Mutating a nanobody against a BolA family transcriptional regulator

The target was a BolA family transcriptional regulator from Pseudomonadota, with this sequence: MSTPVIADMRSALESALAPRSLEIIDDSARHVGHTGARGGGHFRVTLVAEAFRGRSQLERHRLVYAALAPLMSGAVHAVNIIARAPDESV

The starting nanobody, numbered sequentially along its chain, was: DVQLVESGGGLVQPGGSLRLSCAASESISSIKGLAWYRQGPGEQRELVAVIIGTSFTQYADSVKGRFTISRDNAKNMVYLLMSNLRPEDTAVYYCNRIGREPWGQGTQVTVSS

A model of the two together, with the target as the first chain:
């Protein structure tokens, strides 16, 4: 069952980076504070994209953050990013 | 459905400048990620420049400080301004939604003394 936030994240990443594969996991349950925080969700994003070829991990993370930027001011609090080029580790 | 057609390539001397154009067949205002790629003789296609949204840009290390990507959503155009060109910039240049098939014909840039 996907949340509306995951659909928005998927749309943003597809539009910006056209990943060959994209997995978004809502990891918020592990990060819901004992205080009942109402902050945005915590997500794990795994993707493979041509845009990452020849780029450092820092540059790749910046591309992903640029794609998600409109969501980071509210619905998305934290993102754990695993970003690979198509020719890596497969 | 968006078709992207590259133009503006040519023969230029080392140190010269060239502006490539990419015309879109329809509105690009909803397309967040646009890019220029290039493929030199016997080489794999490589990402040269990317623009995400209106202002975020990133460049391959080999072209940083020399190339500038920009977009004009009103005209449905993407541009690559290339300056201080070097022989190793010789390639066919492609404009694309990042990594999407099909690729266009490209535009040839040749930097030769």
């Amino acid at each position: 069952m996907s949340t509306p936030v995951i659909a928005d994240m998927r749309s943003a990443l597809e539009s910006a980076l056209a990943p060959r594969s994209l997995e978004i996991i809502d990891d918020s349950a592990r990060h819901v504070g004992h205080t009942g925080a109402r902050g945005g969700g915590h997500f794990r994003v795994t993707l493979v994209a041509e845009a990452f070829r020849g780029r450092s991990q820092l540059e790749r993370h910046r591309l992903v953050y640029a794609a998600l930027a409109p969501l980071m001011s509210g619905a998305v609090h934290a993102v754990n990013i695993i970003a690979r080029a198509p020719d890596e580790s497969v | 459905d968006v078709q992207l057609v590259e133009s503006g390539g040519g023969l230029v001397q080392p140190g010269g400048s060239l502006r490539l154009s990419c015309a879109a067949s329809e509105s690009i205002s909803s397309i967040k990620g646009l890019a220029w790629y290039r493929q030199g003789p016997g080489e794999q296609r490589e990402l040269v420049a990317v623009i995400i949204g209106t202002s975020f840009t990133q460049y391959a290390d080999s072209v940083k400080g020399r190339f500038t990507i920009s977009r004009d959503n009103a005209k449905n155009m993407v541009y690559l301004l290339m300056s201080n060109l070097r022989p190793e910039d010789t390639a066919v240049y492609y404009c694309n939604r990042i990594g999407r098939e099909p690729w266009g014909q490209g535009t040839q840039v040749t930097v030769s003394s």

All structures and binding outcomes here were computed predictions, and none was checked by experiment.

The first trial was V50I, in the binder's CDR2, where valine only grazed L63 on a target helix. The variant scored above the starting design. Isoleucine rested against L63, probably because its extra carbon closed a small gap between two hydrophobic side chains. V50I was carried forward.

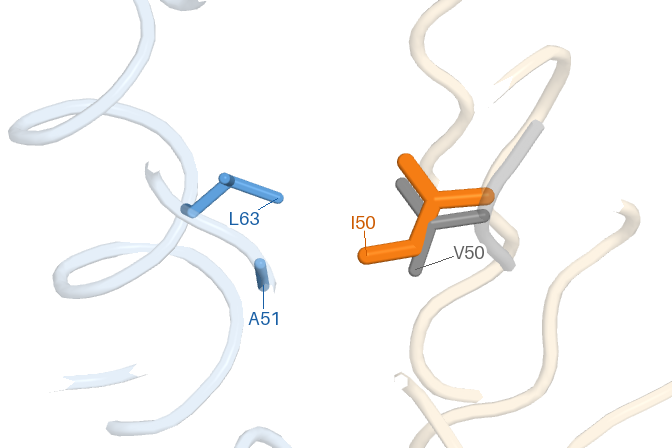
V50I is shown with target A51 and L63, with the old side chain in gray, the new one in orange and target residues in blue. These views use one predicted model apiece and draw its polar contacts as dashes; some don't hold up in repeat predictions, and the text doesn't count them.

Trial 2 was K32V+F56G+Y59Q. In CDR1, K32 lay against target S15 and A16 and made backbone-mediated hydrogen bonds with S15 and A67. In CDR2, F56 covered target R62, L63 and A66, while the backbone of Y59 bonded to target R55. The combination scored far below the best design so far, and the binder could not be placed reliably. Removing a ring from the helix surface was a plausible cause, though the three effects could not be separated.

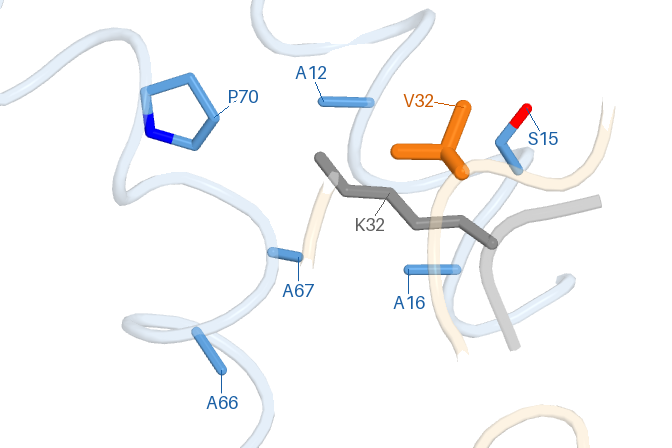
K32V is shown with target A12, S15, A16, A66, A67 and P70.

Trial 3, G53Q+Y59D, changed a CDR2 glycine with no lasting target contact and the tyrosine whose backbone bonded to target R55. The pair was predicted to be helpful. Q53 hydrogen-bonded to the backbone of target A67 and leaned on P70, while D59 only brushed R55. Binder I52 traded target L63 for A67, and binder K32 lost its bond to A67. Glutamine's reach may have explained the gain, but neither mutation was tested alone. Both were kept.

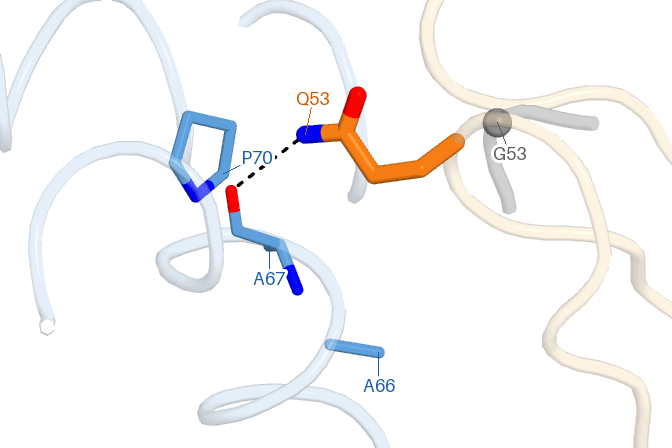
G53Q appears beside target A66, A67 and P70.

Trial 4, F56Q+D59Y, replaced the ring over target R62, L63 and A66 and the aspartate near target R55. It was predicted to destabilize the complex greatly, and no dependable arrangement emerged. Since earlier designs had accommodated Y59, the likelier culprit was a flexible, polar glutamine on a largely nonpolar patch.

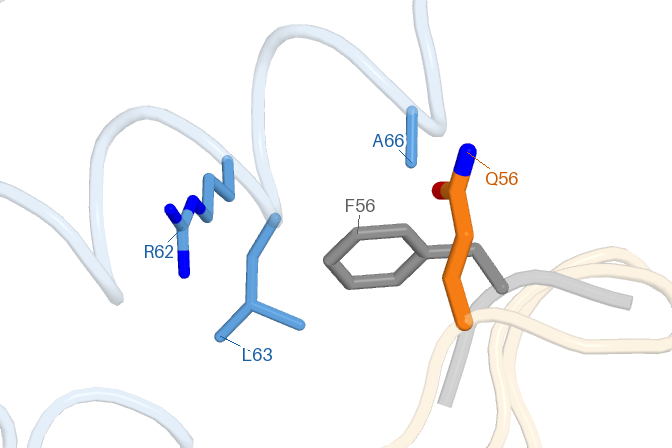
F56Q is drawn with target R62, L63 and A66.

In trial 5, I50L+F56L+I98L, leucine replaced I50 on target L63, F56 on the patch around it, and CDR3's I98 on target L17. The result scored far below the best design so far. Its binding geometry was uncertain. All three positions remained hydrophobic, which suggested that shape mattered at one or more of them.

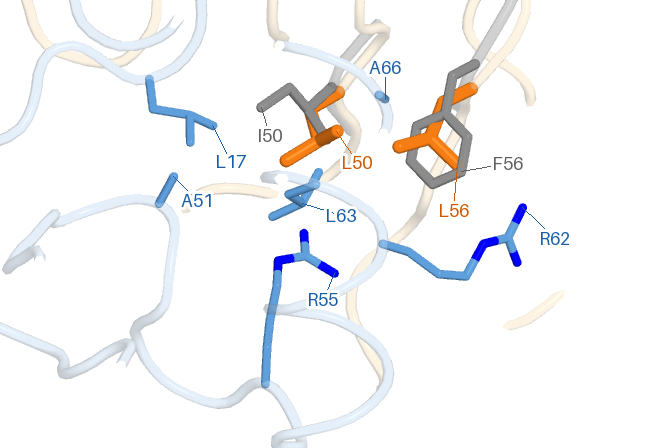
F56L and I50L are shown with target L17, A51, R55, R62, L63 and A66.

Trial 6 was K32N+F56I, altering the lysine against target S15 and A16 and the ring against target R62, L63 and A66. This was predicted to be very harmful, and the binder found no convincing position. Branched isoleucine may have been a poor substitute for a flat ring, although the asparagine could also have contributed.

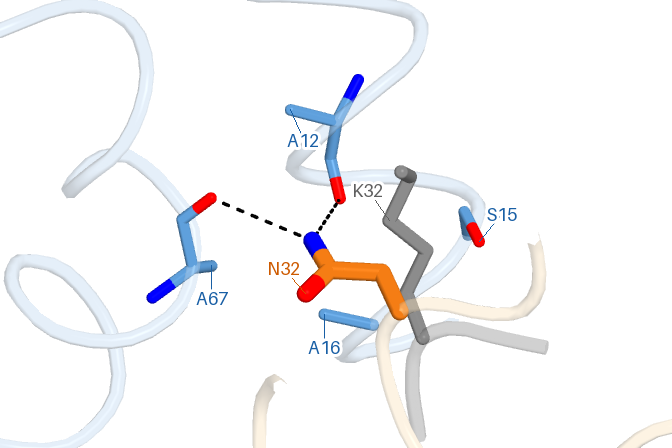
K32N appears with target A12, S15, A16 and A67.

Trial 7, Q53M+F56H, changed the glutamine touching target A67 and P70 and the phenylalanine over target R62, L63 and A66. It scored far below the best design so far, without a trustworthy structure. Methionine lacks glutamine's hydrogen-bonding amide, and histidine is smaller and more polar than phenylalanine, so either could have been responsible.

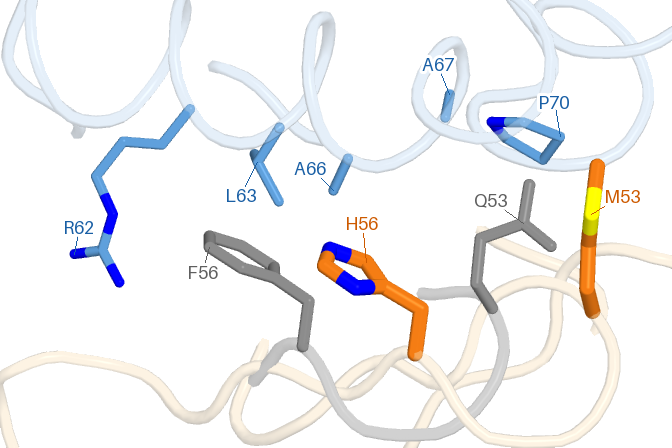
Q53M and F56H are drawn with target R62, L63, A66, A67 and P70.

Trial 8 made one mutation, G33T, at a CDR1 glycine that lightly touched target S15 and A16. It was predicted to destabilize the complex severely. Threonine contacted A16 and hydrogen-bonded to its backbone, and binder K32 regained its bond to target A67. However, binder I52 lost target A66 and A67, and Q53 lost its own bond to A67. The added bulk seemed to shift the binder, buying local contacts at the expense of CDR2.

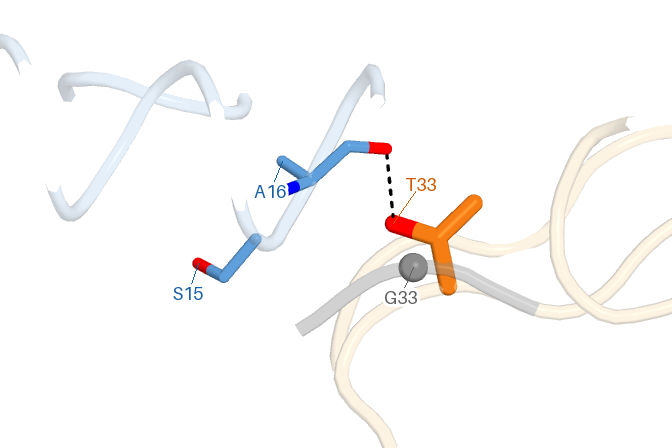
G33T is shown beside target S15 and A16.

Trial 9, I98Y, put an aromatic ring where isoleucine had met target L17. The mutation was predicted to be highly harmful. No reliable contacts could be read, but tyrosine was perhaps too large for a site that had held a compact aliphatic group.

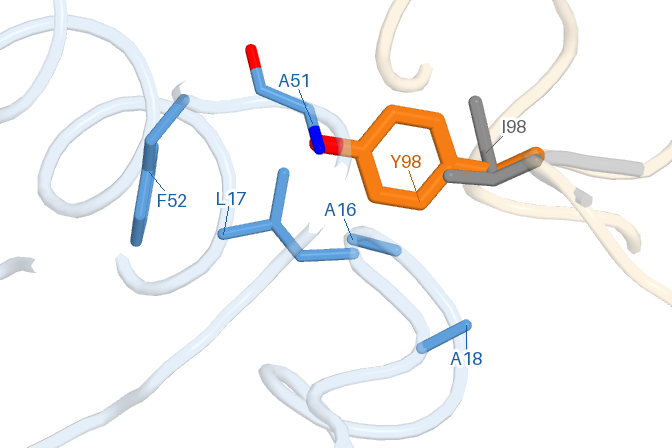
I98Y, overlaid on the earlier design's pose, appears with target A16, L17, A18, A51 and F52.

Trial 10 was K32Y+G33V, at two neighbors facing target S15 and A16. The variant scored far below the best design so far and had no well-defined placement. Valine resembles threonine in shape, so crowding at position 33 was a reasonable guess, with the tyrosine's share unknown.

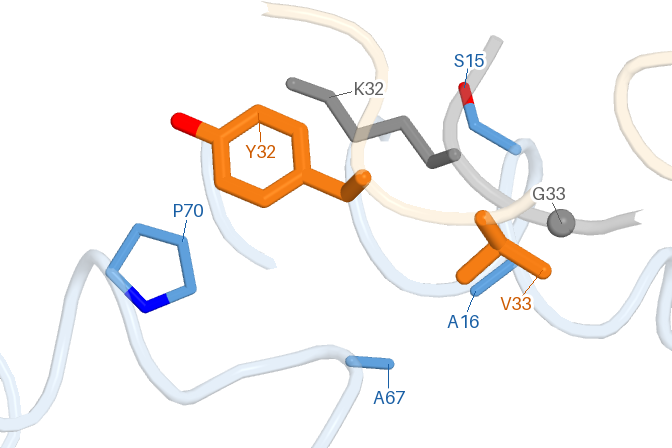
K32Y and G33V are shown with target S15, A16, A67 and P70.

Trial 11, I98K, returned to the isoleucine against target L17. Lysine was predicted to destabilize the complex greatly, and the interface was left unresolved. A long, charged side chain was probably ill suited to lying against a leucine.

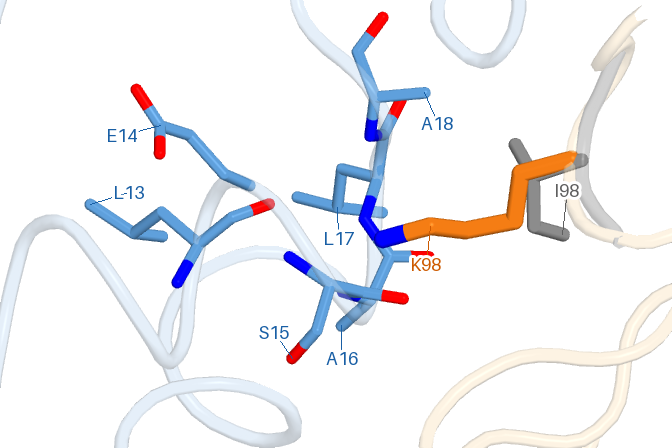
I98K, superimposed on the earlier design's pose, is drawn with target L13, E14, S15, A16, L17 and A18.

In trial 12, G33R, arginine replaced the glycine skimming target S15 and A16. It scored far below the best design so far. No credible binding mode appeared, presumably because there was little room for arginine so close to the helix.

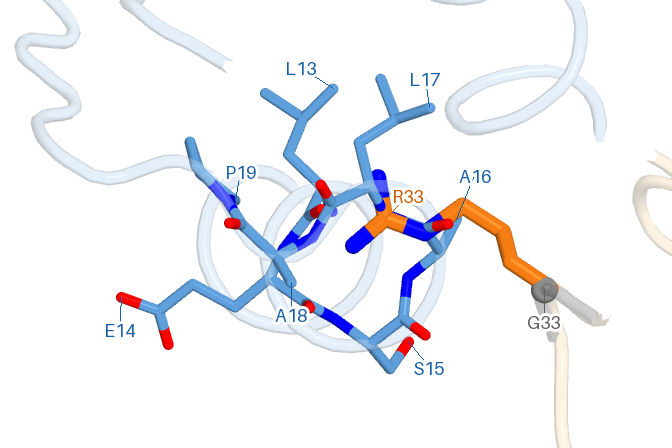
G33R, laid onto the earlier design's pose, appears with target L13, E14, S15, A16, L17, A18 and P19.

Trial 13, G33M+D59E, changed that same glycine and lengthened the acidic residue grazing target R55. Together they were predicted to be very harmful, leaving the binder's position in doubt. Given the single mutations at position 33, methionine was the stronger suspect, despite its flexibility.

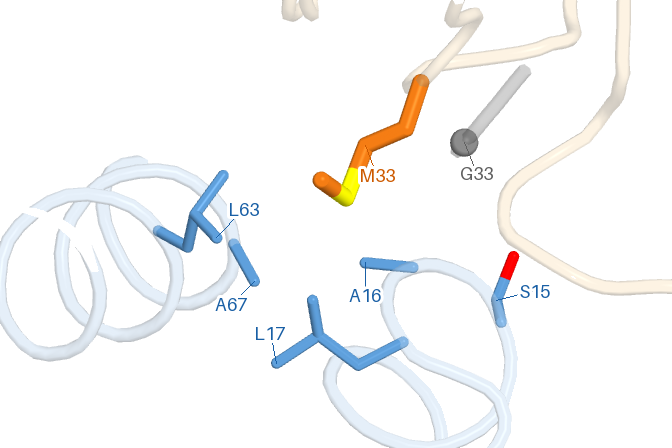
G33M is shown with target S15, A16, L17, L63 and A67.

Trial 14 was D59S, removing the negative charge that lay in light contact with target R55. It was predicted to be harmless, scoring about level with the best design so far. Serine also brushed R55, and the backbone of binder S30 gained a hydrogen bond to target S15. The charge apparently mattered little here. With no clear gain, D59 stayed.

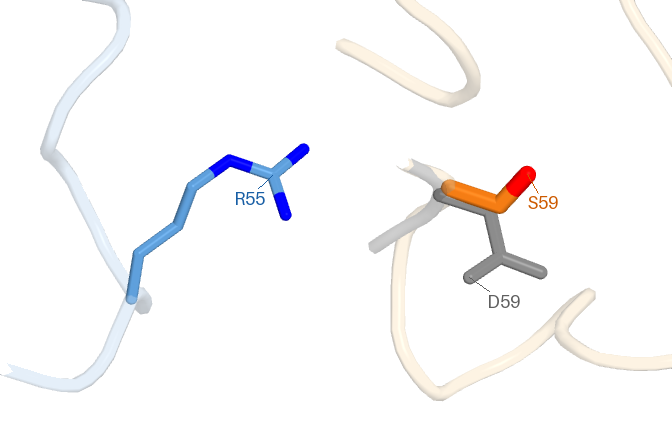
D59S is drawn beside target R55.

Trial 15 combined I50L+I52L+R100E. I50 had touched target L63, I52 had bridged two target helices through A16, A66 and A67, and CDR3's R100 had just reached target E14. The variant scored far below the best design so far and could not be positioned with confidence. Altered branching may have spoiled the fit, or the new glutamate may have repelled E14.

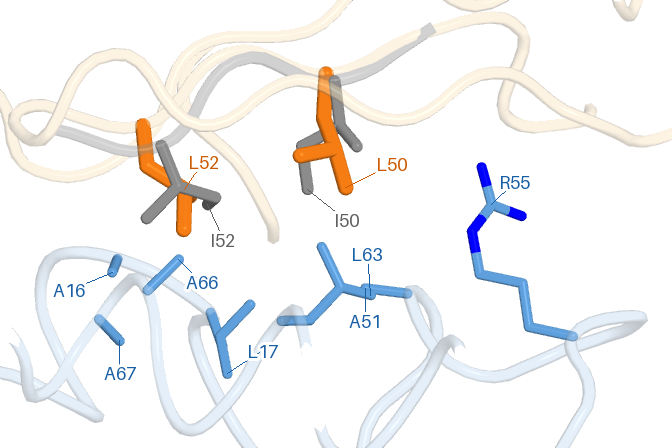
I52L and I50L, overlaid on the earlier design's pose, appear with target A16, L17, A51, R55, L63, A66 and A67.

Trial 16, F56M+D59N, exchanged the ring on target R62, L63 and A66 and the aspartate near target R55. The pair was predicted to destabilize the complex sharply, and gave no dependable structure. Because position 59 had already lost its charge without penalty, the likelier explanation was that methionine could not replace a broad, rigid ring.

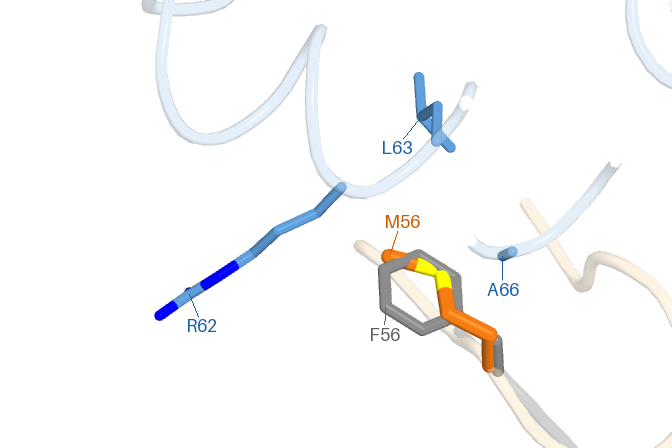
F56M is shown with target R62, L63 and A66.

Trial 17 was I52E+F56G+Q58L, all in CDR2. I52 and F56 together had covered target A16, R62, L63, A66 and A67. Q58 had hydrogen-bonded to target R55 and the backbone of E59 while resting on E59 and L63. This set was predicted to be severely harmful, with no settled interface. A charge among alanines, a missing ring and a lost amide could each have contributed.

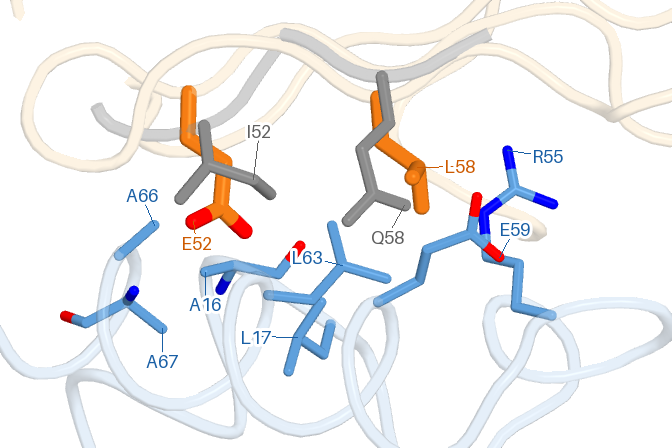
Q58L and I52E, laid onto the earlier design's pose, are drawn with target A16, L17, R55, E59, L63, A66 and A67.

Trial 18 was S30T+F56Y+I98V. CDR1's S30 had no persistent target contact, F56 lay over target R62, L63 and A66, and I98 met target L17. The variant scored above the best design so far. Y56 and V98 kept their predecessors' partners, T30 grazed target S15, and the backbone of binder K32 regained its hydrogen bond to S15. Retaining a six-membered ring and a beta-branched hydrophobic residue probably preserved the fit, though no single mutation could be credited with the gain. All three were carried forward.

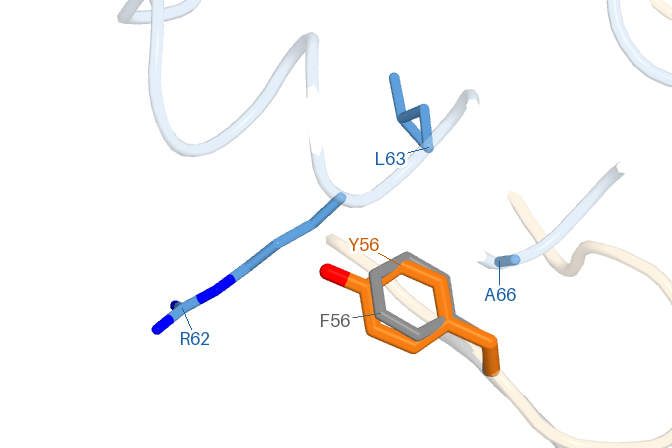
F56Y appears with target R62, L63 and A66.

Trial 19, G33S, added a small side chain to the glycine, which now shared a backbone-to-backbone hydrogen bond with target S15. It scored below the best design so far. Serine touched target A16 and bonded to its backbone, but binder K32 traded its bond to S15 for a bond and contact with target A67, and binder I52 lost A16 and A67. Even this small addition seemed to displace its neighbors, and glycine was retained.

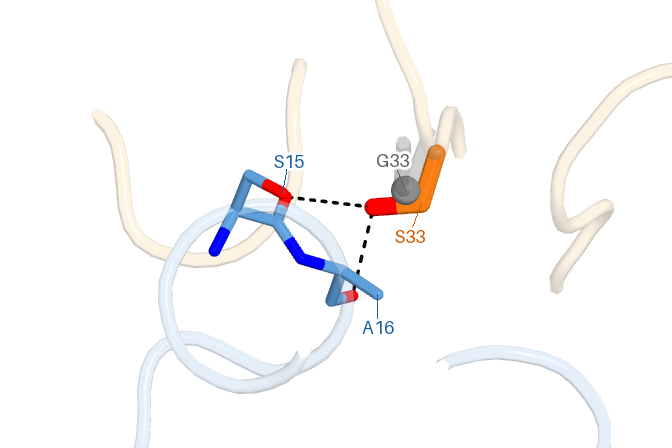
G33S is shown beside target S15 and A16.

The best design overall came from trial 18 and carried S30T+V50I+G53Q+F56Y+Y59D+I98V. It scored far above the start, with a confidently predicted interface, and its sequence was: DVQLVESGGGLVQPGGSLRLSCAASESISTIKGLAWYRQGPGEQRELVAIIIQTSYTQDADSVKGRFTISRDNAKNMVYLLMSNLRPEDTAVYYCNRVGREPWGQGTQVTVSS

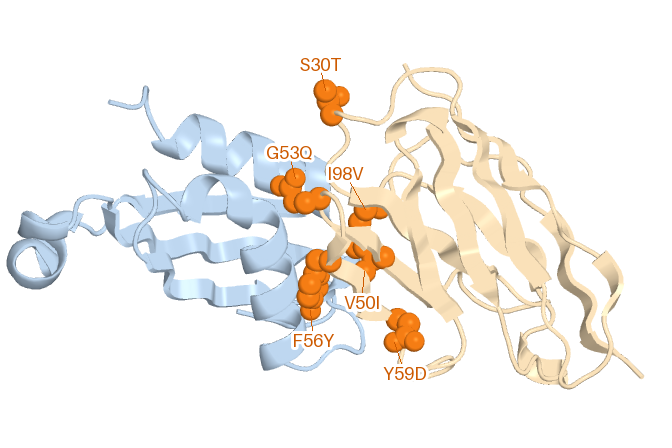
The whole final complex is shown with the target in pale blue, the binder in pale orange and the side chains that differ from the start as orange spheres.

The predictions favored a binder whose CDR2 fitted closely along the target helix from E59 to P70. That meant phenylalanine or tyrosine at binder position 56, isoleucine at 52 spanning the two helices, and glutamines at 53 and 58 bonding to the target backbone. Isoleucine was preferred to valine at 50, although its contact with target L63 was not prominent in the final model. A salt bridge from framework K64 to target E59 was present but never tested.

Around target S15 to L17, the predictions favored glycine at binder position 33, backbone hydrogen bonds from positions 32 and 33, and valine or isoleucine at 98, with binder R100 reaching the backbone of target E14. Binder position 59 was more permissive. The things to avoid were any added side chain at 33, a bulky or charged one at 98 and, judging only from combined mutations, loss of the six-membered ring at 56.